Side-chain swaps in a nanobody against single-stranded DNA-binding protein

The target, single-stranded DNA-binding protein: MNTNYLENNHLVLVGKVTSDKKFSHEIYGEKFYIFDLEVPRLSGNADIIPITISERLLEKEDLEIDKKIIVEGQFRSYNSYQNERNKLVLTVFAKDVKFIENQDEEIQASKDFVSNEVTLNGYICKKPIYRQTPFGREIADLLLAVNRAYNKSDYIPCIAWGRNARFCENIEVGTEVKVVGRVQSRTYEKKYEDGTSETKVAYEVSISSLEIVKQDDDENQNDMVNEEEQKEAM

The starting nanobody, numbered sequentially along its chain: EVQLVESGGGLVQPGRSLTLSCAASGFTSSIDEMGWYRQAPGKQRELVAAIDDGSTKYADSVKGRFTISRDNAKNSIYLQMNSLRPEDTALYYCAAYTYGPDGRLYWGQGTQVTVSS

Backbone model:
Amino acid sequence: MNTNYLENNHLVLVGKVTSDKKFSHEIYGEKFYIFDLEVPRLSGNADIIPITISERLLEKEDLEIDKKIIVEGQFRSYNSYQNERNKLVLTVFAKDVKFIENQDEEIQASKDFVSNEVTLNGYICKKPIYRQTPFGREIADLLLAVNRAYNKSDYIPCIAWGRNARFCENIEVGTEVKVVGRVQSRTYEKKYEDGTSETKVAYEVSISSLEIVKQDDDENQNDMVNEEEQKEAM
Amino acid sequence: EVQLVESGGGLVQPGRSLTLSCAASGFTSSIDEMGWYRQAPGKQRELVAAIDDGSTKYADSVKGRFTISRDNAKNSIYLQMNSLRPEDTALYYCAAYTYGPDGRLYWGQGTQVTVSS
């Protein structure tokens, strides 16, 4: 597929359907549904990722629990008003889906795709939060603003590790970066001031590579300074 | 109730091997990191090995001899201890950490490893 080589938000997931679809919304007579996709990790864990999909992608074959599929699309965010406050909600917006019908196709998919890969090109929109865990691992929490067509933006939580986390400690808000990573889910307990608690799920990109996007200032600049600007980002 | 239960400790001769196990139960949130600490008599507790979803970390004194692994389906970690030395004698603790807003380090009771002739 050559349609996404200029796109700043591209994601491929290979996984197994684990829920029935639920009606989400309708735009101009086109119905959209949400379902859960189980995406395995090499560790034996799995991520449960919400997928938003158009009815048009289900015309030839519908979703069934345990079907294996390849989803190509974008990792998107929107604000939702819930419990008297705005909440950032994340979903995978499917642009294409392929059903894996047999073991030969499954083997071919594992050769053709990294089973959980997202590439984002966007801007640091909040100061990153750097910290070390009790086991001495370095992490940084980022929020990346990723622009779409029609003046829309997606706000994507990301986690950086190790040297990428150290790099983010002093990165300036507004810096353009390219990240490659995986979409993940994790559960946590949230306690409220009234003493109640609930189990929640966080969705995020776990970064495998992060680099600053170099800026080209002039179309015809040919001096030796530009050659030095080809150095790797920190 | 949240529990970390270690097993596999014992008395062994120098140069031999032991495998420690730790099973986690009662957690409602994702366990983000797990690892092993040890405490020898009269010394401070020290990190031995840690594992998260894709990487491991080892104390310099055990690199090349110890291997940590994780079975996420069982919420368990293992420590393979090869080429044991008398200075590895310690009480070995399993530990687990969760990243959430109420993030917390959890400890097991410990399992004794004694390396002696």
């Amino acid at each position: 597929m050559n349609t996404n080589y200029l796109e700043n938000n591209h994601l491929v997931l290979v996984g197994k359907v684990t829920s029935d679809k639920k009606f989400s919304h309708e735009i101009y007579g086109e119905k959209f549904y949400i379902f859960d996709l189980e995406v395995p990790r090499l560790s034996g864990n799995a991520d449960i990722i919400p997928i938003t999909i158009s009815e048009r992608l289900l015309e030839k074959e519908d979703l069934e629990i345990d079907k294996k599929i390849i989803v190509e699309g974008q990792f998107r965010s929107y604000n939702s008003y819930q419990n008297e406050r705005n909440k950032l909600v994340l979903t995978v917006f499917a642009k294409d889906v392929k059903f894996i019908e047999n073991q030969d196709e499954e083997i071919q998919a594992s050769k053709d795709f990294v089973s959980n890969e997202v590439t984002l090109n966007g801007y640091i929109c909040k100061k990153p939060i750097y910290r070390q865990t009790p086991f001495g691992r370095e992490i940084a929490d980022l929020l990346l603003a990723v622009n779409r067509a029609y003046n829309k933006s997606d706000y994507i939580p990301c986690i950086a590790w190790g040297r990428n986390a150290r790099f983010c400690e002093n990165i300036e808000v507004g810096t353009e970066v390219k990240v490659v990573g995986r979409v993940q889910s994790r559960t946590y307990e949230k306690k409220y001031e009234d003493g109640t608690s609930e189990t929640k799920v966080a969705y995020e990109v776990s970064i495998s590579s992060l680099e600053i996007v170099k800026q080209d200032d002039d179309e015809n600049q040919n001096d030796m300074v530009n050659e030095e600007e080809q150095k790797e980002a920190m | 109730e949240v529990q970390l239960v270690e097993s596999g400790g014992g008395l062994v001769q120098p140069g031999r091997s032991l495998t420690l196990s730790c099973a986690a139960s009662g957690f409602t949130s994702s366990i983000d990191e797990m690892g092993w600490y040890r405490q020898a008599p009269g010394k401070q507790r020290e990190l031995v090995a840690a594992i998260d979803d894709g990487s491991t970390k080892y104390a310099d004194s055990v690199k090349g001899r110890f291997t940590i692994s994780r079975d996420n389906a069982k919420n368990s970690i293992y420590l393979q201890m090869n080429s044991l030395r008398p200075e590895d004698t310690a009480l070995y603790y399993c530990a687990a950490y969760t990243y959430g807003p109420d993030g917390r380090l959890y400890w097991g009771q410990g399992t004794q490893v004694t390396v002696s002739s």

All structures and binding effects here are predictions drawn from computer models of the interface, not measurements.

1. Q: Does the nanobody lose affinity for the target with E33D, in CDR1?
A: Yes, affinity is predicted to fall. The binder's E33 forms a salt bridge with target R137, hydrogen-bonds to T133 and rests against T133 and F135. Aspartate keeps the charge but is one carbon shorter, so reach may matter, although the variant cannot be placed reliably on the target. We keep the starting design.

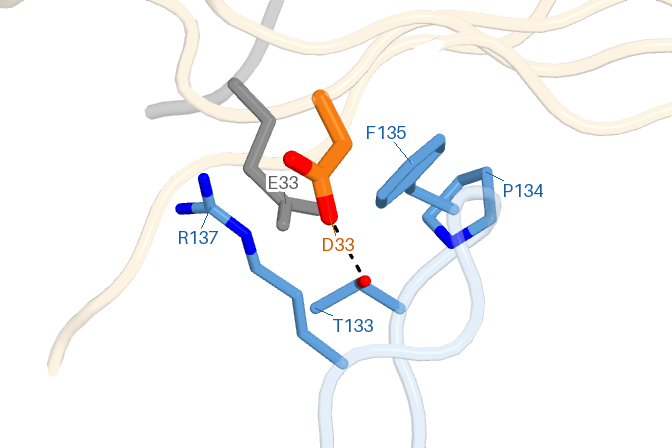
E33D beside target T133, P134, F135 and R137, with the old side chain gray, the new one orange and the target's residues blue. Dashes in these pictures mark polar contacts in a single prediction; only those that persist from model to model count as bonds in the text.

2. Q: Does E33Q/L105W raise, lower or preserve binding?
A: It lowers predicted binding. Glutamine removes the charge at binder position 33, while tryptophan enlarges a CDR3 residue that lies against target P134 and F135. No dependable arrangement of the complex emerges, and either swap could be responsible. Neither is kept.

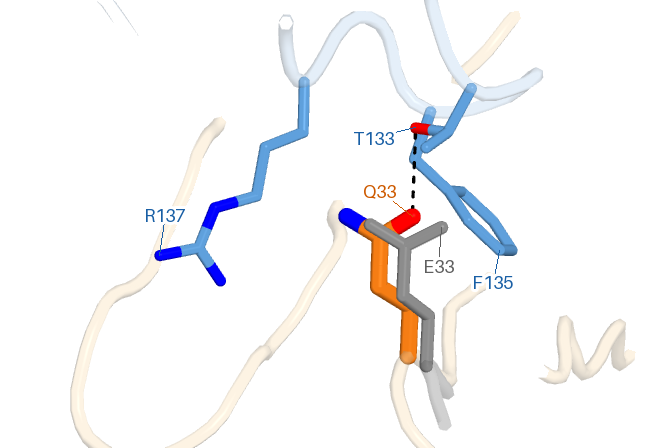
E33Q with target T133, F135 and R137.

3. Q: Can you tell me whether binding gets worse or better with S30T, in CDR1?
A: Better, the prediction says. Threonine retains serine's hydrogen bonds to target T187, including the backbone-to-backbone pairing, and also leans on R186. Elsewhere, binder N72 gains a hydrogen bond to target N45. The extra methyl group probably adds packing at no cost to the hydroxyl's role. S30T enters the best design so far.

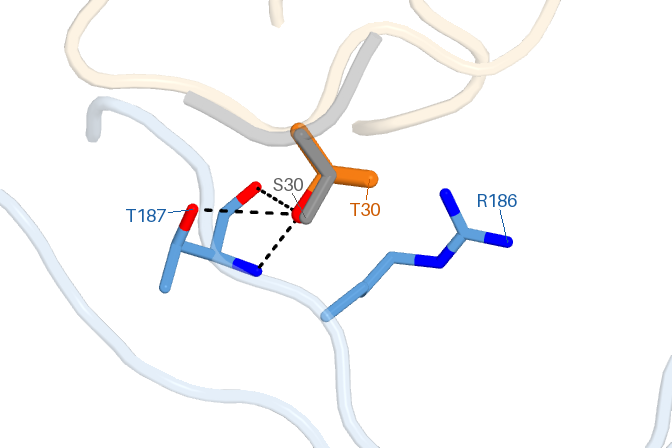
S30T with target R186 and T187.

4. Q: Does adding K57R, in CDR2, cost affinity?
A: No, it brings a large predicted gain. Both residues hydrogen-bond to the backbone of target F135, but arginine also lies against R137, despite their like charges. Flat guanidinium groups can stack, which may explain the benefit. Nearby, binder D52 now presses on target R137 and binder Y99 hydrogen-bonds to it, while the bonds from binder S55 to R137 and from the Y99 backbone to target R131 disappear. We carry K57R forward.

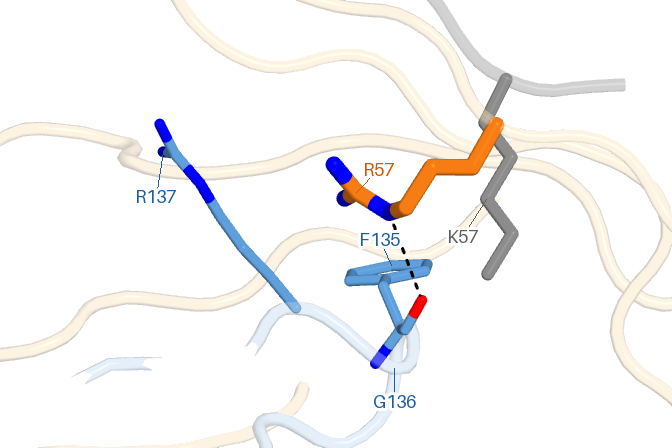
K57R with target F135, G136 and R137.

5. Q: Is binding raised, lowered or preserved by G54D/Y99R?
A: Raised, in the model. In CDR2, G54 has no lasting contact, whereas D54 forms salt bridges with target R137 and R182. In CDR3, Y99 touches target T133 and W161 and hydrogen-bonds to R137. R99 trades these for a salt bridge with target E204, plus packing and a backbone hydrogen bond with R186, though its charge sits near those of R131 and R186. Better charge pairing is a plausible reason, but we cannot credit either swap alone. Both join the best design so far.

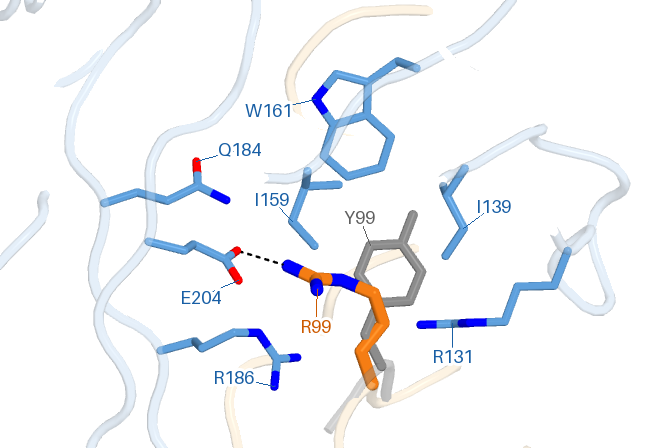
Y99R among target residues including R131, W161, R186 and E204.

6. Q: Would you expect worse or better binding from E33N/G35L, both in CDR1?
A: Far worse, by the prediction. At this stage binder E33 hydrogen-bonds to target T133 and fits against T133, F135 and R137; asparagine keeps only the F135 contact. L35 reaches F135, which glycine merely grazes, but binder Y37 and A50 lose their hold on that ring, and Y37 its hydrogen bond to the target P134 backbone. Leucine may crowd the pocket around F135, though its effect is entangled with that of E33N. We discard both.

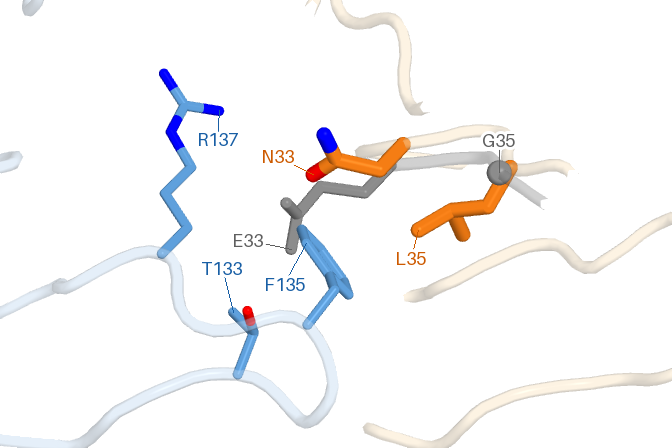
E33N/G35L with target T133, F135 and R137.

7. Q: Does the T30Q/E33Y design lose affinity?
A: Yes, and the computed loss is large. These CDR1 swaps replace the threonine bonded to target T187 and the glutamate bonded to target T133. Larger side chains may fit poorly at either site, but the modelled complex is too uncertain to show what they do. The best design so far stands.

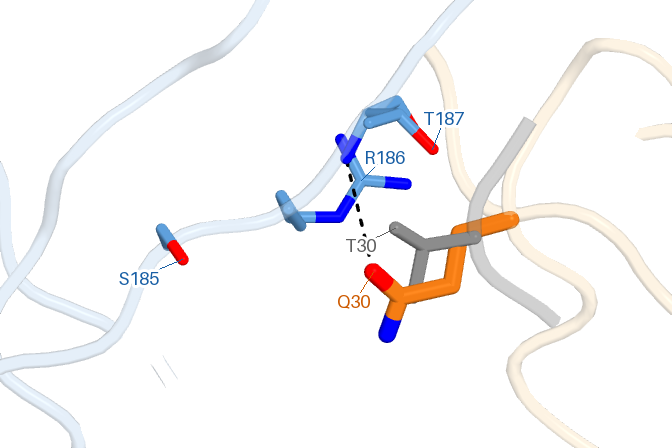
T30Q with target S185, R186 and T187.

8. Q: What does Y97F, in CDR3, do to binding: raise, lower or preserve it?
A: It is predicted to lower it. Phenylalanine sits against target T133, P134 and F135, just as tyrosine does. Only the hydroxyl is missing, and the contacts do not explain why that matters. Y97 stays.

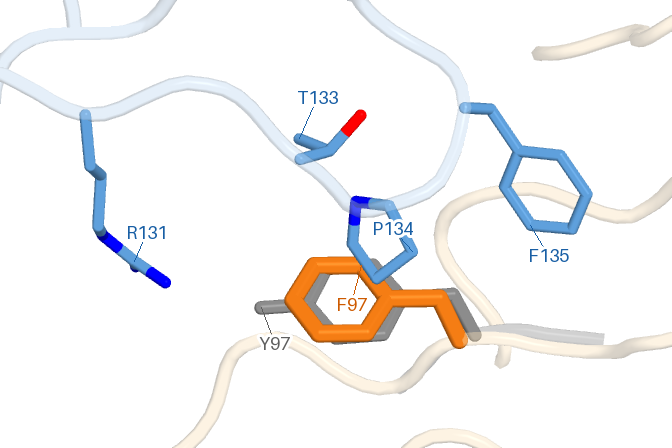
Y97F with target R131, T133, P134 and F135.

9. Q: Does binding get worse or better with E33N/D54T?
A: Much worse, according to the model. Binder N33 still hydrogen-bonds to target T133 and touches F135, but no longer packs against T133 or R137. Binder T54 offers a hydrogen bond to R137 in place of salt bridges with R137 and R182. Removing acids beside these arginines probably hurts, and new contacts from binder D102 to target Y188 and E189 do not make up the loss. Neither swap is kept.

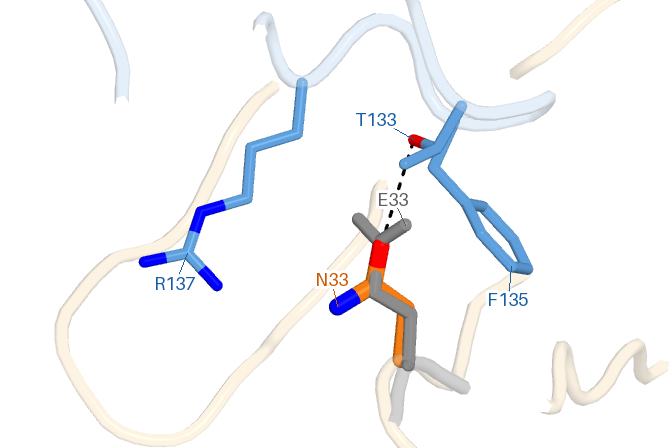
E33N with target T133, F135 and R137.

10. Q: Is affinity lost with D102N, in CDR3?
A: No, predicted affinity is about the same. Aspartate only brushes target E189, whereas asparagine hydrogen-bonds to its backbone and meets K191. Such polar contacts may be worth little more than the contacts with water they replace. We keep D102.

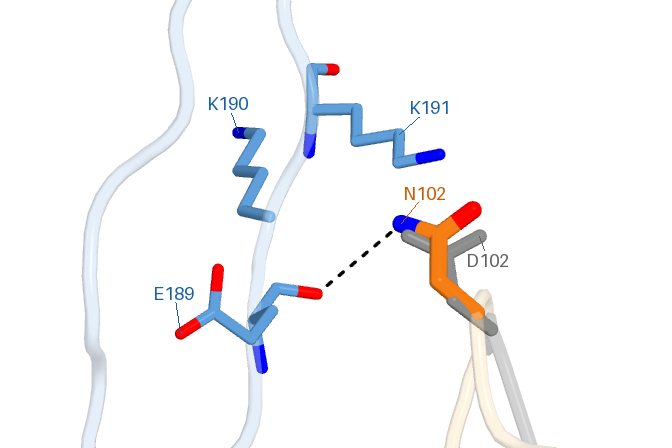
D102N with target E189, K190 and K191.

11. Q: Does T28Y/E33L, in CDR1, raise, lower or preserve binding?
A: It lowers computed binding sharply. Binder Y28 retains the backbone hydrogen bond to target T187 but exchanges threonine's hydrogen bond to E189 for packing. Binder L33 touches target T133, F135 and R137 as glutamate does, without the charge or the hydrogen bond to T133. Packing seems a poor substitute for polar interactions at one or both sites. The pair is dropped.

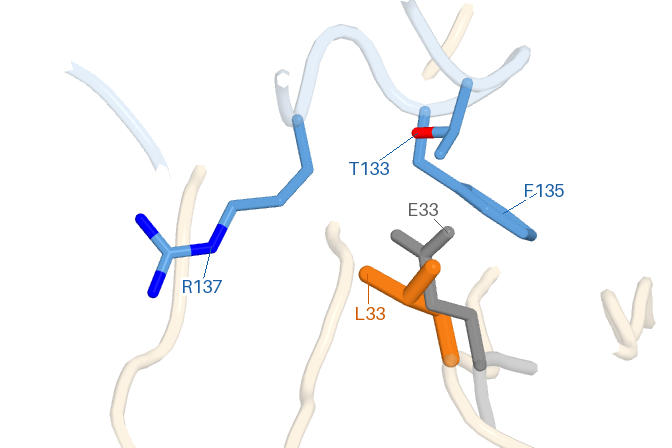
E33L with target T133, F135 and R137.

12. Q: Can you say whether S29V, in CDR1, makes binding worse or better?
A: Most likely neither, on this prediction. Serine hydrogen-bonds to the backbone of target E189, while valine instead nestles against T187, Y188 and E189. The exchange appears roughly even, and S29 remains.

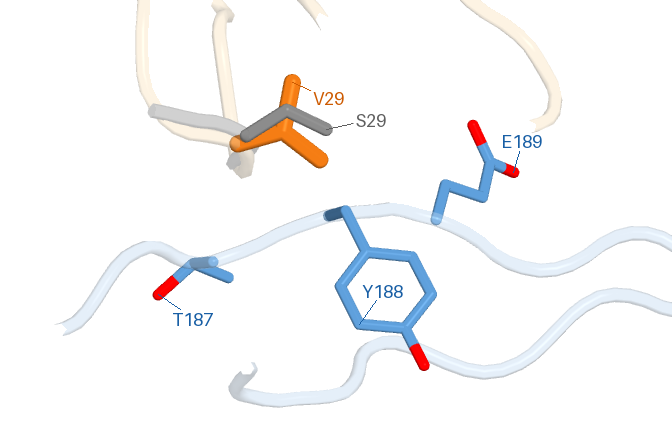
S29V with target T187, Y188 and E189.

13. Q: Does the nanobody lose affinity with G100Q, in CDR3?
A: No, affinity is expected to hold about steady. Glutamine, like glycine, hardly reaches target R186, so the added side chain seems to find little to do. Binder R99 loses its backbone hydrogen bond to R186 without evident net cost. The best design so far is unchanged.

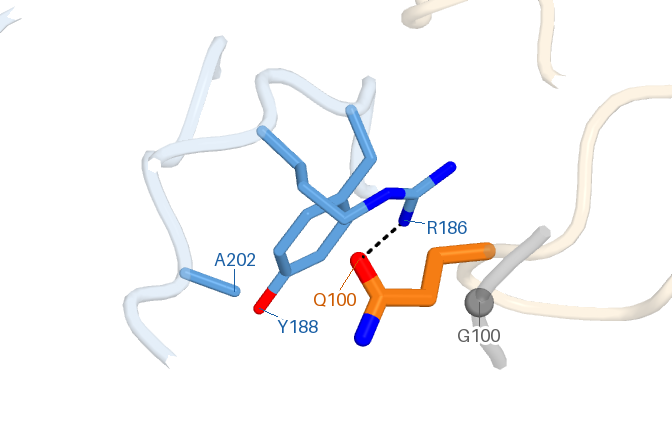
G100Q with target R186, Y188 and A202.

14. Q: Will Y97T, in CDR3, raise, lower or preserve binding?
A: Lower it, the model predicts. Threonine still meets target P134 and F135 but loses tyrosine's contact with T133. Since phenylalanine also falls short, the position seems to prefer ring and hydroxyl together. We retain Y97.

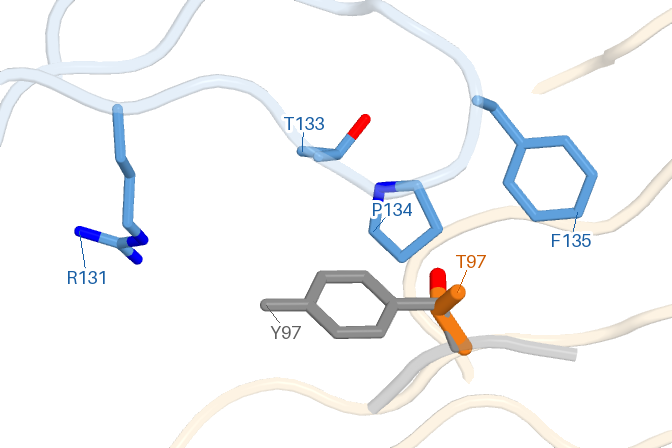
Y97T with target R131, T133, P134 and F135.

The best design overall carries S30T/G54D/K57R/Y99R. Its interface is modelled with confidence, and it is predicted to bind far better than the starting nanobody.

Its sequence: EVQLVESGGGLVQPGRSLTLSCAASGFTSTIDEMGWYRQAPGKQRELVAAIDDDSTRYADSVKGRFTISRDNAKNSIYLQMNSLRPEDTALYYCAAYTRGPDGRLYWGQGTQVTVSS

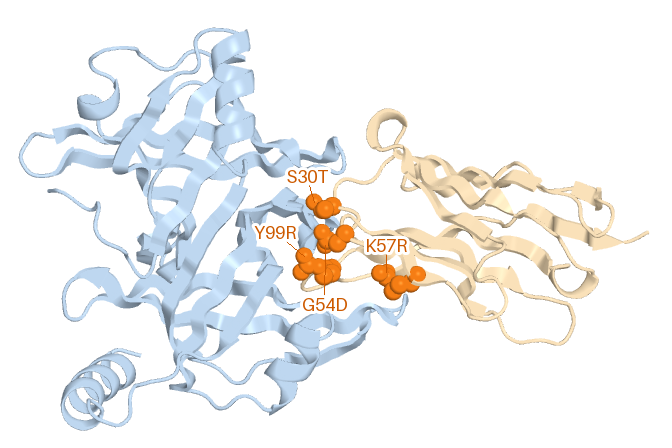
The whole final complex, with the target pale blue, the binder pale orange and the side chains of S30T/G54D/K57R/Y99R as orange spheres.

So what does this target want from a binder? The predictions favor a largely hydrophobic pocket for target F135, built from binder Y37, L47, A50, A95, Y97 and L105, with target P134 alongside. Around target R137, they favor the binder's acidic E33, D52 and D54, together with arginine at 57, the one swap that gives a large predicted gain by itself. Further charge pairs link binder D53 to target R41, D54 to R182, D32 to R186 and R99 to E204, although D54 and R99 are supported only as a joint addition. Along target R186 to E189, the models favor small hydrogen-bonding residues in CDR1, particularly threonine at 30.

The predictions argue against replacing binder E33: every design that does so fares worse, though only E33D tests that position alone. They also disfavor phenylalanine or threonine at 97. Extra bulk at 28, 30, 35 or 105 and loss of the acid at 54 are suspect, but each comes only alongside an E33 swap. The swaps tried at binder positions 29, 100 and 102 change little, so an added contact does not by itself mean better predicted binding.